The target is a 3'-kinase from an unclassified Mesorhizobium, possibly just one domain of it.

Target sequence: MLGDPGFDAANMFYNPLDRDALCLDPERIAHMAEVFATTLKQTPAAMLDHAIAYGCLSAAWHHEDDNAVEENRELSIAAAIRTVRATF

Starting nanobody, numbered sequentially along the chain: QVQLQESGGGLVQPGGSLRLSCAASGSILRFSFMGWYRQPPGKQREWVATILRNGIIEYADSVKGRFAISRDNAKNTVYLQMNDLKPEDTAVYYCNAYRRSRSSWGQGTQVTVSS

Co-folded model of the target and the binder:
Amino acid sequence: MLGDPGFDAANMFYNPLDRDALCLDPERIAHMAEVFATTLKQTPAAMLDHAIAYGCLSAAWHHEDDNAVEENRELSIAAAIRTVRATF
Amino acid sequence: QVQLQESGGGLVQPGGSLRLSCAASGSILRFSFMGWYRQPPGKQREWVATILRNGIIEYADSVKGRFAISRDNAKNTVYLQMNDLKPEDTAVYYCNAYRRSRSSWGQGTQVTVSS
Repeated sequence: MLGDPGFDAANMFYNPLDRDALCLDPERIAHMAEVFATTLKQTPAAMLDHAIAYGCLSAAWHHEDDNAVEENRELSIAAAIRTVRATF
Repeated sequence: QVQLQESGGGLVQPGGSLRLSCAASGSILRFSFMGWYRQPPGKQREWVATILRNGIIEYADSVKGRFAISRDNAKNTVYLQMNDLKPEDTAVYYCNAYRRSRSSWGQGTQVTVSS
């Protein structure tokens, strides 16, 4: 998305595609949020909020395309991010 | 920086159980979360389980239903109860505690599941 670097960084929380355990890892989620926040001059909470929003939007697109596996993946990762968000 | 000391590892047969302990040198209430990671032989360290300050618990899919994380805040200790152990659970297990861009790691305890 143009003009919102937080949205561009949000995608990174959902990668790599072949390593779901990494994307669900709370220490990685927290660390990425803090690194991206420093780089983008935002708060870690804001970075996590962007990542949650990105995942929900991506899941909705997958739902419209009947990609249930990817929809469920995005929702699972978004839920893990929301859990970590509650500690910020 | 807090020091973390794991214990409870050992050699166990498939189907067996072990309980790991992670004793912290200070209050664990200051951390956003604590958890367990493992490094199988020749592989990168991978996440196993986490308990957050608010009490929420998360598990990696590979251990869900077999492992249980818990903590005793008064003893500044986090536990990992491992049941129905399988050869693929063989690894060095590390305790982790996270606070504000900083992870603290223990030295690790070896778990070997072999007949």

All structures and binding changes here are computed predictions, not lab measurements.

## Phenylalanine at 101

Relative to the starting design, our first baseline, is S101F predicted to bind more tightly or more loosely? Neither; it roughly matches. In CDR3, S101 hydrogen-bonds to the target's E34 through both backbone and side chain. Phenylalanine keeps the backbone bond and the packing, so the hydroxyl seems dispensable. The binder's Y98 also loses a bond to the backbone of target A30.

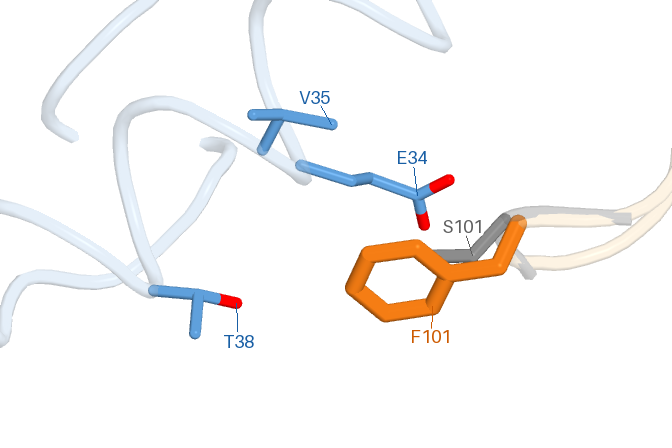
S101F beside E34, V35 and T38, with the old side chain gray, the new one orange and target residues blue. These views use one predicted model apiece and draw its polar contacts as dashes; the text goes by what most predictions agree on, which may be fewer bonds.

## Tyrosine at 52

For predicted binding, is L52Y an upgrade or a downgrade? A large downgrade. L52, in CDR2, rests against the target's T83 and T87. With tyrosine, the complex has no reliable modelled arrangement, perhaps because the longer, rigid ring does not fit among its present neighbors.

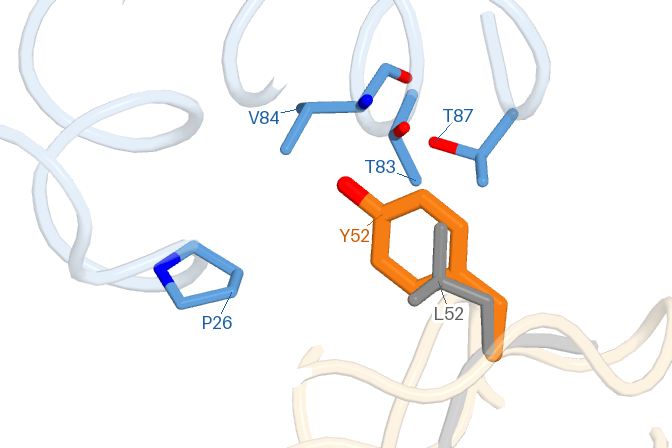
L52Y laid onto the baseline's pose, with target P26, T83, V84 and T87.

## Positions 50 and 53

What are T50W and R53K likely to do to binding? Likely diminish it sharply. Both are in CDR2, where T50 touches the target's P26 and R53 has no consistent partner. The variant cannot be placed with confidence. Tryptophan's bulk is the more obvious suspect, though the pair cannot be separated.

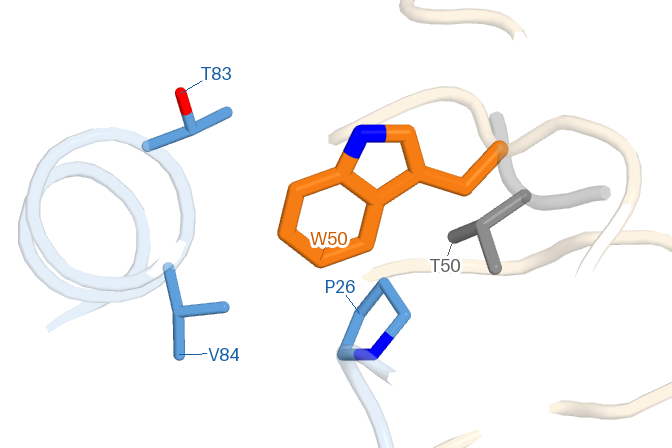
T50W near target P26, T83 and V84.

## Positions 50 and 103

Is the design with T50L and S103R predicted to be a tighter or a looser binder? Looser. Leucine enlarges the side chain facing target P26, while arginine replaces a CDR3 serine that hydrogen-bonds to target E27. A salt bridge looks attractive on paper, but the docking becomes uncertain, and either substitution could be responsible.

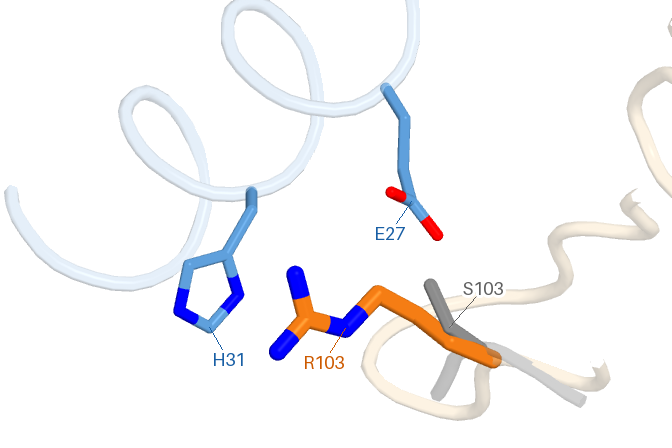
S103R near target E27 and H31.

## Arginine at 101

Is S101R an upgrade or a downgrade for computed binding? A downgrade. Serine's hydrogen bonds to the target's E34 give way to an unsettled complex. Since phenylalanine is tolerated here, size alone is an unlikely explanation. Offering a positive charge to a nearby glutamate is evidently not enough.

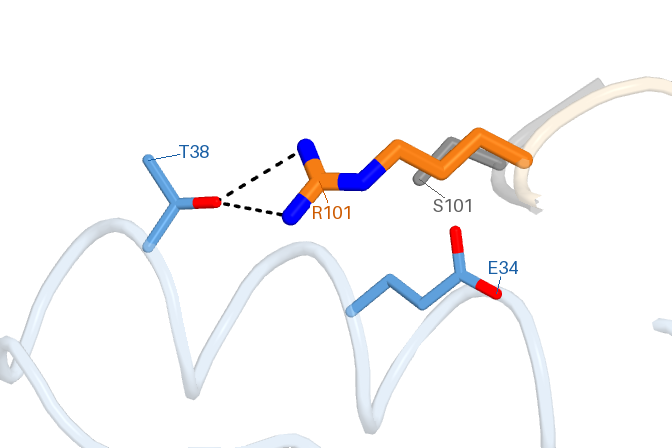
S101R near target E34 and T38.

## Positions 53 and 98

What should we expect R53D and Y98G to do to binding? Likely weaken it greatly. R53 has no regular contact, but Y98 in CDR3 lies across the target's A30, H31 and E34, hydrogen-bonding to E34 and the A30 backbone. Glycine removes that whole side chain, and no dependable pose remains. The missing ring probably matters, although the charge reversal may contribute.

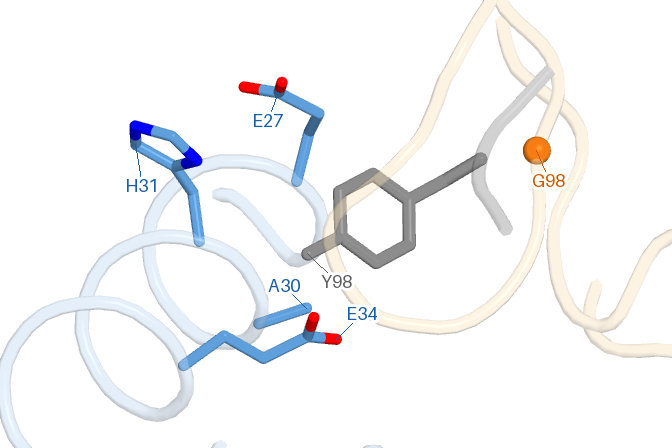
Y98G laid onto the baseline's pose, with target E27, A30, H31 and E34.

## Tyrosine at 50

Does T50Y make a tighter or a looser binder in the prediction? Much looser. This time the binder's position 50 changes alone, and replacing the threonine against target P26 is enough to leave the binding mode unresolved. Alongside the tryptophan and leucine designs, this suggests a space suited to a small side chain.

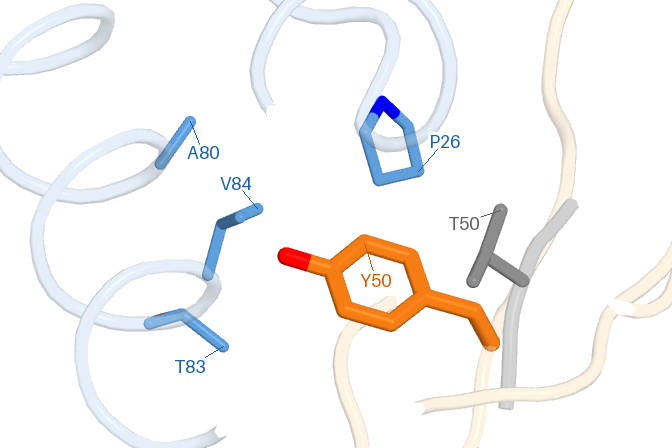
T50Y near target P26, A80, T83 and V84.

## Positions 99 and 100

Are R99L and R100D together a predicted upgrade or downgrade? An upgrade, and both enter the baseline. In CDR3, R99 has no steady partner and R100 only grazes the target's E34. Neither replacement makes a lasting contact, so direct interactions don't explain the gain. Removing two positive charges might alter how the loop sits.

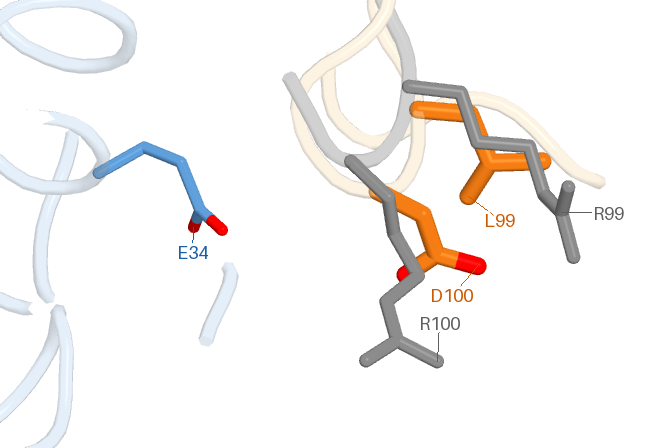
R99L and R100D with target E34.

## Positions 32 and 58

How are S32Y and E58F likely to affect binding? They likely reduce it steeply. S32, in CDR1, just brushes the target's T87, and E58, in CDR2, hydrogen-bonds to target T83. With both turned into aromatics, no convincing pose emerges. Phenylalanine cannot make that hydrogen bond and either ring might crowd the interface, so the cause stays open.

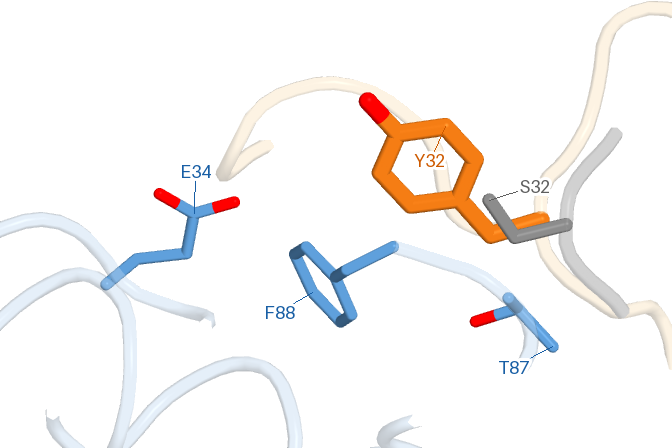
S32Y near target E34, T87 and F88.

## Positions 33 and 53

Against the baseline, is a design with F33W and R53K modelled as tighter or looser? Far looser. F33, in CDR1, covers the target's P26, E27 and A30, while R53 now skims target T87. The variant's placement is unreliable. Tryptophan may be too broad for this spot, but R53K appears in an earlier large loss too and cannot be cleared.

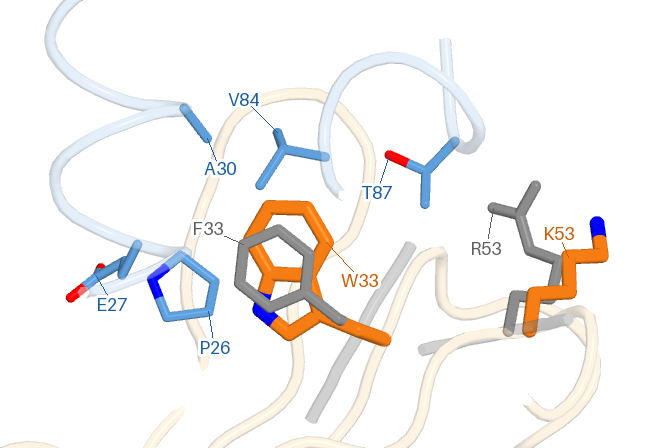
F33W and R53K with target P26, E27, A30, V84 and T87.

## Positions 33 and 98

For expected binding, is F33L with Y98G an upgrade or a downgrade? A downgrade. In this baseline, F33 and Y98 both lean on the target's E27 and A30, with F33 also reaching P26. Shrinking both takes away much of the surface meeting that helix, which may be why the complex no longer settles.

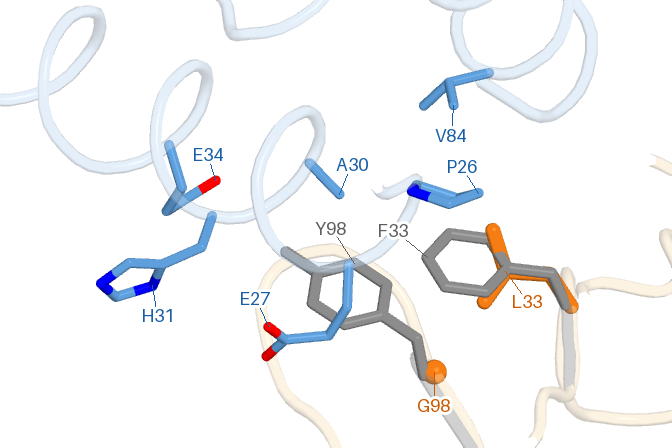
F33L and Y98G laid onto the baseline's pose, with target P26, E27, A30, H31, E34 and V84.

## Arginine at 32

What is S32R likely to do to binding? Likely enhance it greatly, and it joins the baseline. Where serine hardly reaches the target's T87, arginine hydrogen-bonds to the T87 backbone and lies against both T87 and F88. Its long chain and hydrogen-donating tip seem well suited to the end of this helix. The binder's Y98 also regains its packing on target H31 and E34 and its bond to E34, so the benefit may extend across the interface.

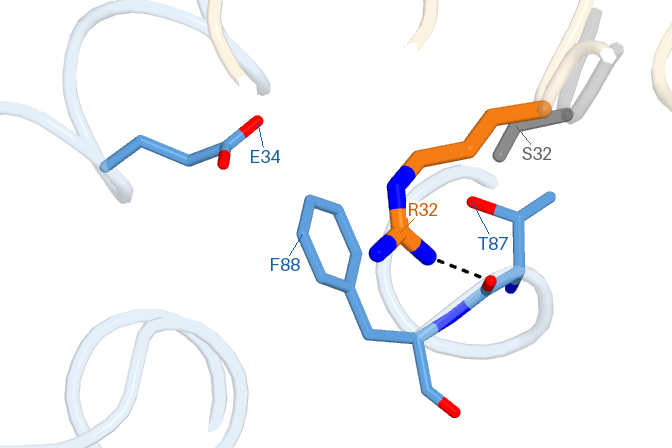
S32R with target E34, T87 and F88.

## Positions 30 and 33

With R30S and F33L, is the nanobody predicted to bind more tightly or more loosely? More tightly, so both CDR1 substitutions carry forward. Position 30 has no stable contact before or after. L33 keeps the target's P26 and E27 but gives up A30, and the binder's E58 gains contact with P26. Meanwhile, Y98 loses its bond to the target's A30 backbone, and S101 keeps only its backbone bond to target E34.

These shifts don't clearly explain the gain, and neither substitution can take sole credit. Leucine is acceptable here, though, which points toward Y98G as the trouble in the earlier pairing.

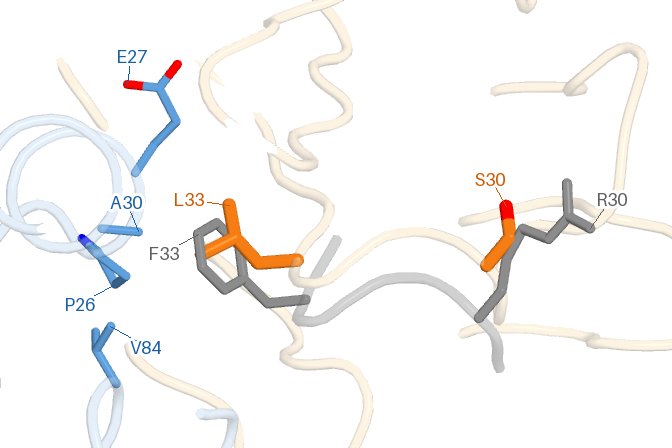
R30S and F33L with target P26, E27, A30 and V84.

## Tyrosines at 33 and 50

Do L33Y and T50Y add up to a computed upgrade or downgrade? A severe downgrade. Both binder positions touch the target's P26, and L33 also meets E27. With two rings there, the predicted pose is no longer trustworthy. T50Y is damaging alone, so this says little about tyrosine at 33.

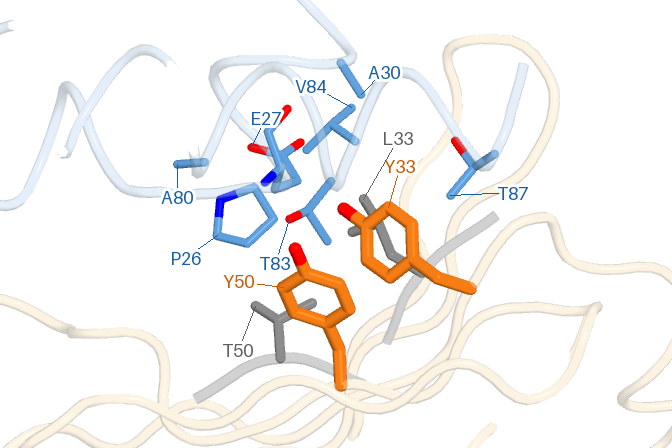
L33Y and T50Y with target P26, E27, A30, A80, T83, V84 and T87.

## Leucine at 56

What is I56L expected to do to binding? Likely nothing, and the baseline stays. Both side chains sit against the target's T83 from CDR2, as one might expect of similarly sized hydrophobic residues. A new hydrogen bond between the binder's N96 and target E27 brings no clear benefit.

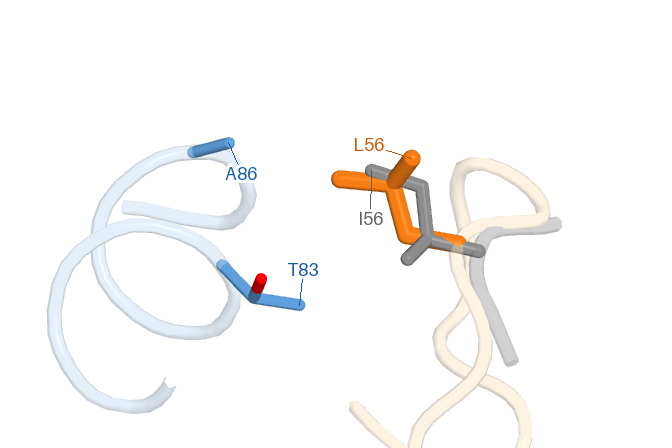
I56L near target T83 and A86.

## Positions 52 and 58

Is the L52Y and E58S variant a tighter or a looser binder in the model? Neither; it is about level and is not kept. Y52 retains leucine's contacts with the target's T83 and T87 and adds P26 and V84. S58 loses glutamate's packing on P26 and its hydrogen bond to T83, which it now only grazes.

L52Y alone is a large predicted loss in the starting design. The smaller residue at 58 may make room for the ring, though the baseline has also changed elsewhere.

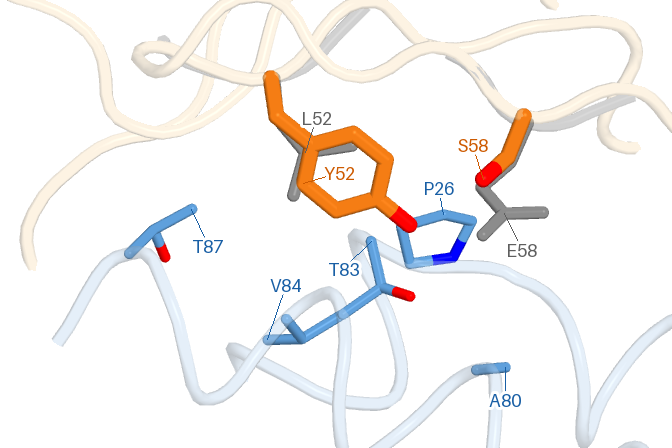
L52Y and E58S with target P26, A80, T83, V84 and T87.

## Positions 58 and 101

For modelled binding, is E58S with S101F an upgrade or a downgrade? Neither; it is a sideways move, and the baseline holds. S58 gives up the bond to the target's T83 and only brushes P26. F101 preserves the backbone bond to target E34 and adds packing on E34 and V35, while the binder's Y98 loses a bond to the target's H31 backbone. Gains and losses may cancel, or each may simply be small.

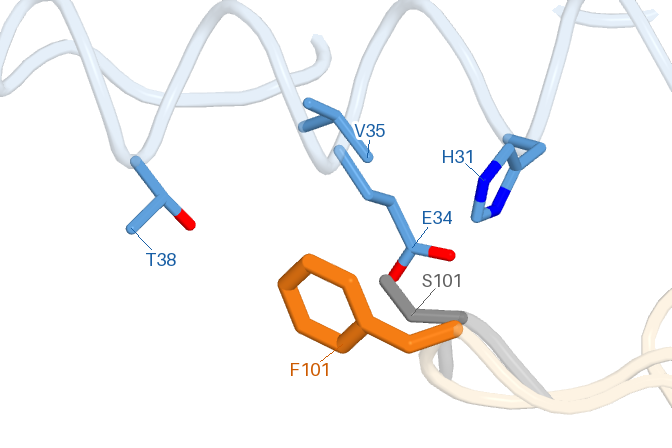
S101F with target H31, E34, V35 and T38.

## Positions 32 and 100

What are R32A and D100G likely to do to binding? Likely diminish it a great deal. Alanine loses arginine's bond to the target's T87 backbone and its packing on F88, leaving a faint touch on T87. The binder's E58 also slips off target P26. Glycine removes a negative charge that sits close to target E34, which might be expected to help, but it could also loosen CDR3. Given what S32R achieves alone, losing the arginine is the likelier cause.

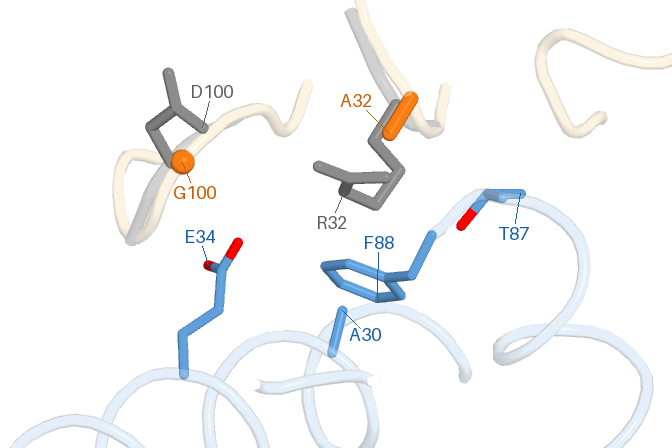
R32A and D100G with target A30, E34, T87 and F88.

## Positions 54 and 101

Is predicted binding tighter or looser with N54Y and S101F? Neither; it stays close to the baseline, which remains in place. In CDR2, Y54 skims the target's A86 and T87 just as asparagine does. F101 again lies on target E34 and V35, and the binder's Y98 again loses its bond to the H31 backbone. The binder's R32 gains a further hydrogen bond to target T87, and R53 now rests on that residue, yet the extra contacts yield no clear advantage.

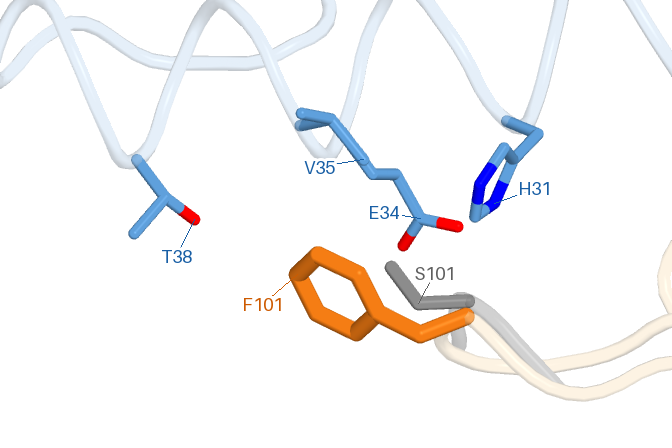
S101F beside target H31, E34, V35 and T38.

## What this target wants

The best design carries R30S, S32R, F33L, R99L and R100D, and is predicted to bind far better than the starting nanobody, with a confidently modelled interface.

Final sequence: QVQLQESGGGLVQPGGSLRLSCAASGSILSFRLMGWYRQPPGKQREWVATILRNGIIEYADSVKGRFAISRDNAKNTVYLQMNDLKPEDTAVYYCNAYLDSRSSWGQGTQVTVSS

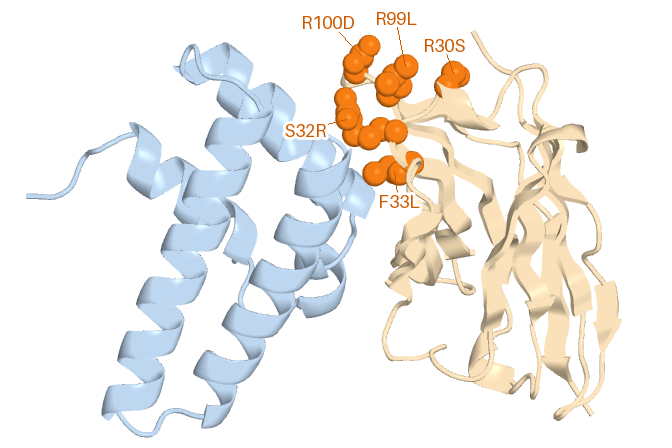
The final complex, with the target pale blue, the binder pale orange and the side chains that differ from the start as orange spheres.

The predictions favor a binder that spans two target stretches, L24 to E34 and T83 to F88. The clearest preference is for arginine at binder position 32, reaching the target's T87 backbone and F88. Next to it, leucine at 33 is enough to cover target P26 and E27, and a small threonine at 50 suits P26. The framework's Y37 and W47, never varied, meet the target's L24 to P26, with Y37 bonding to D25.

In CDR3, the predictions favor keeping Y98 along the target helix from E27 to E34. S103 bonds to target E27, and position 101 bonds to E34 through its backbone, accepting serine or phenylalanine. Leucine and aspartate at 99 and 100 are preferred as a pair over the original arginines. In CDR2, medium hydrophobic side chains at 52 and 56 suit the surface around target T83, and E58's hydrogen bond there appears replaceable.

The computed results argue against larger residues at 50, glycine at 98, and tyrosine at 52 while 58 remains glutamate. Tryptophan at 33 is suspect, though seen only in a pair. They also discourage adding arginine just because a target glutamate is near: neither design that does so, at 101 or at 103, is predicted to bind as well as its baseline.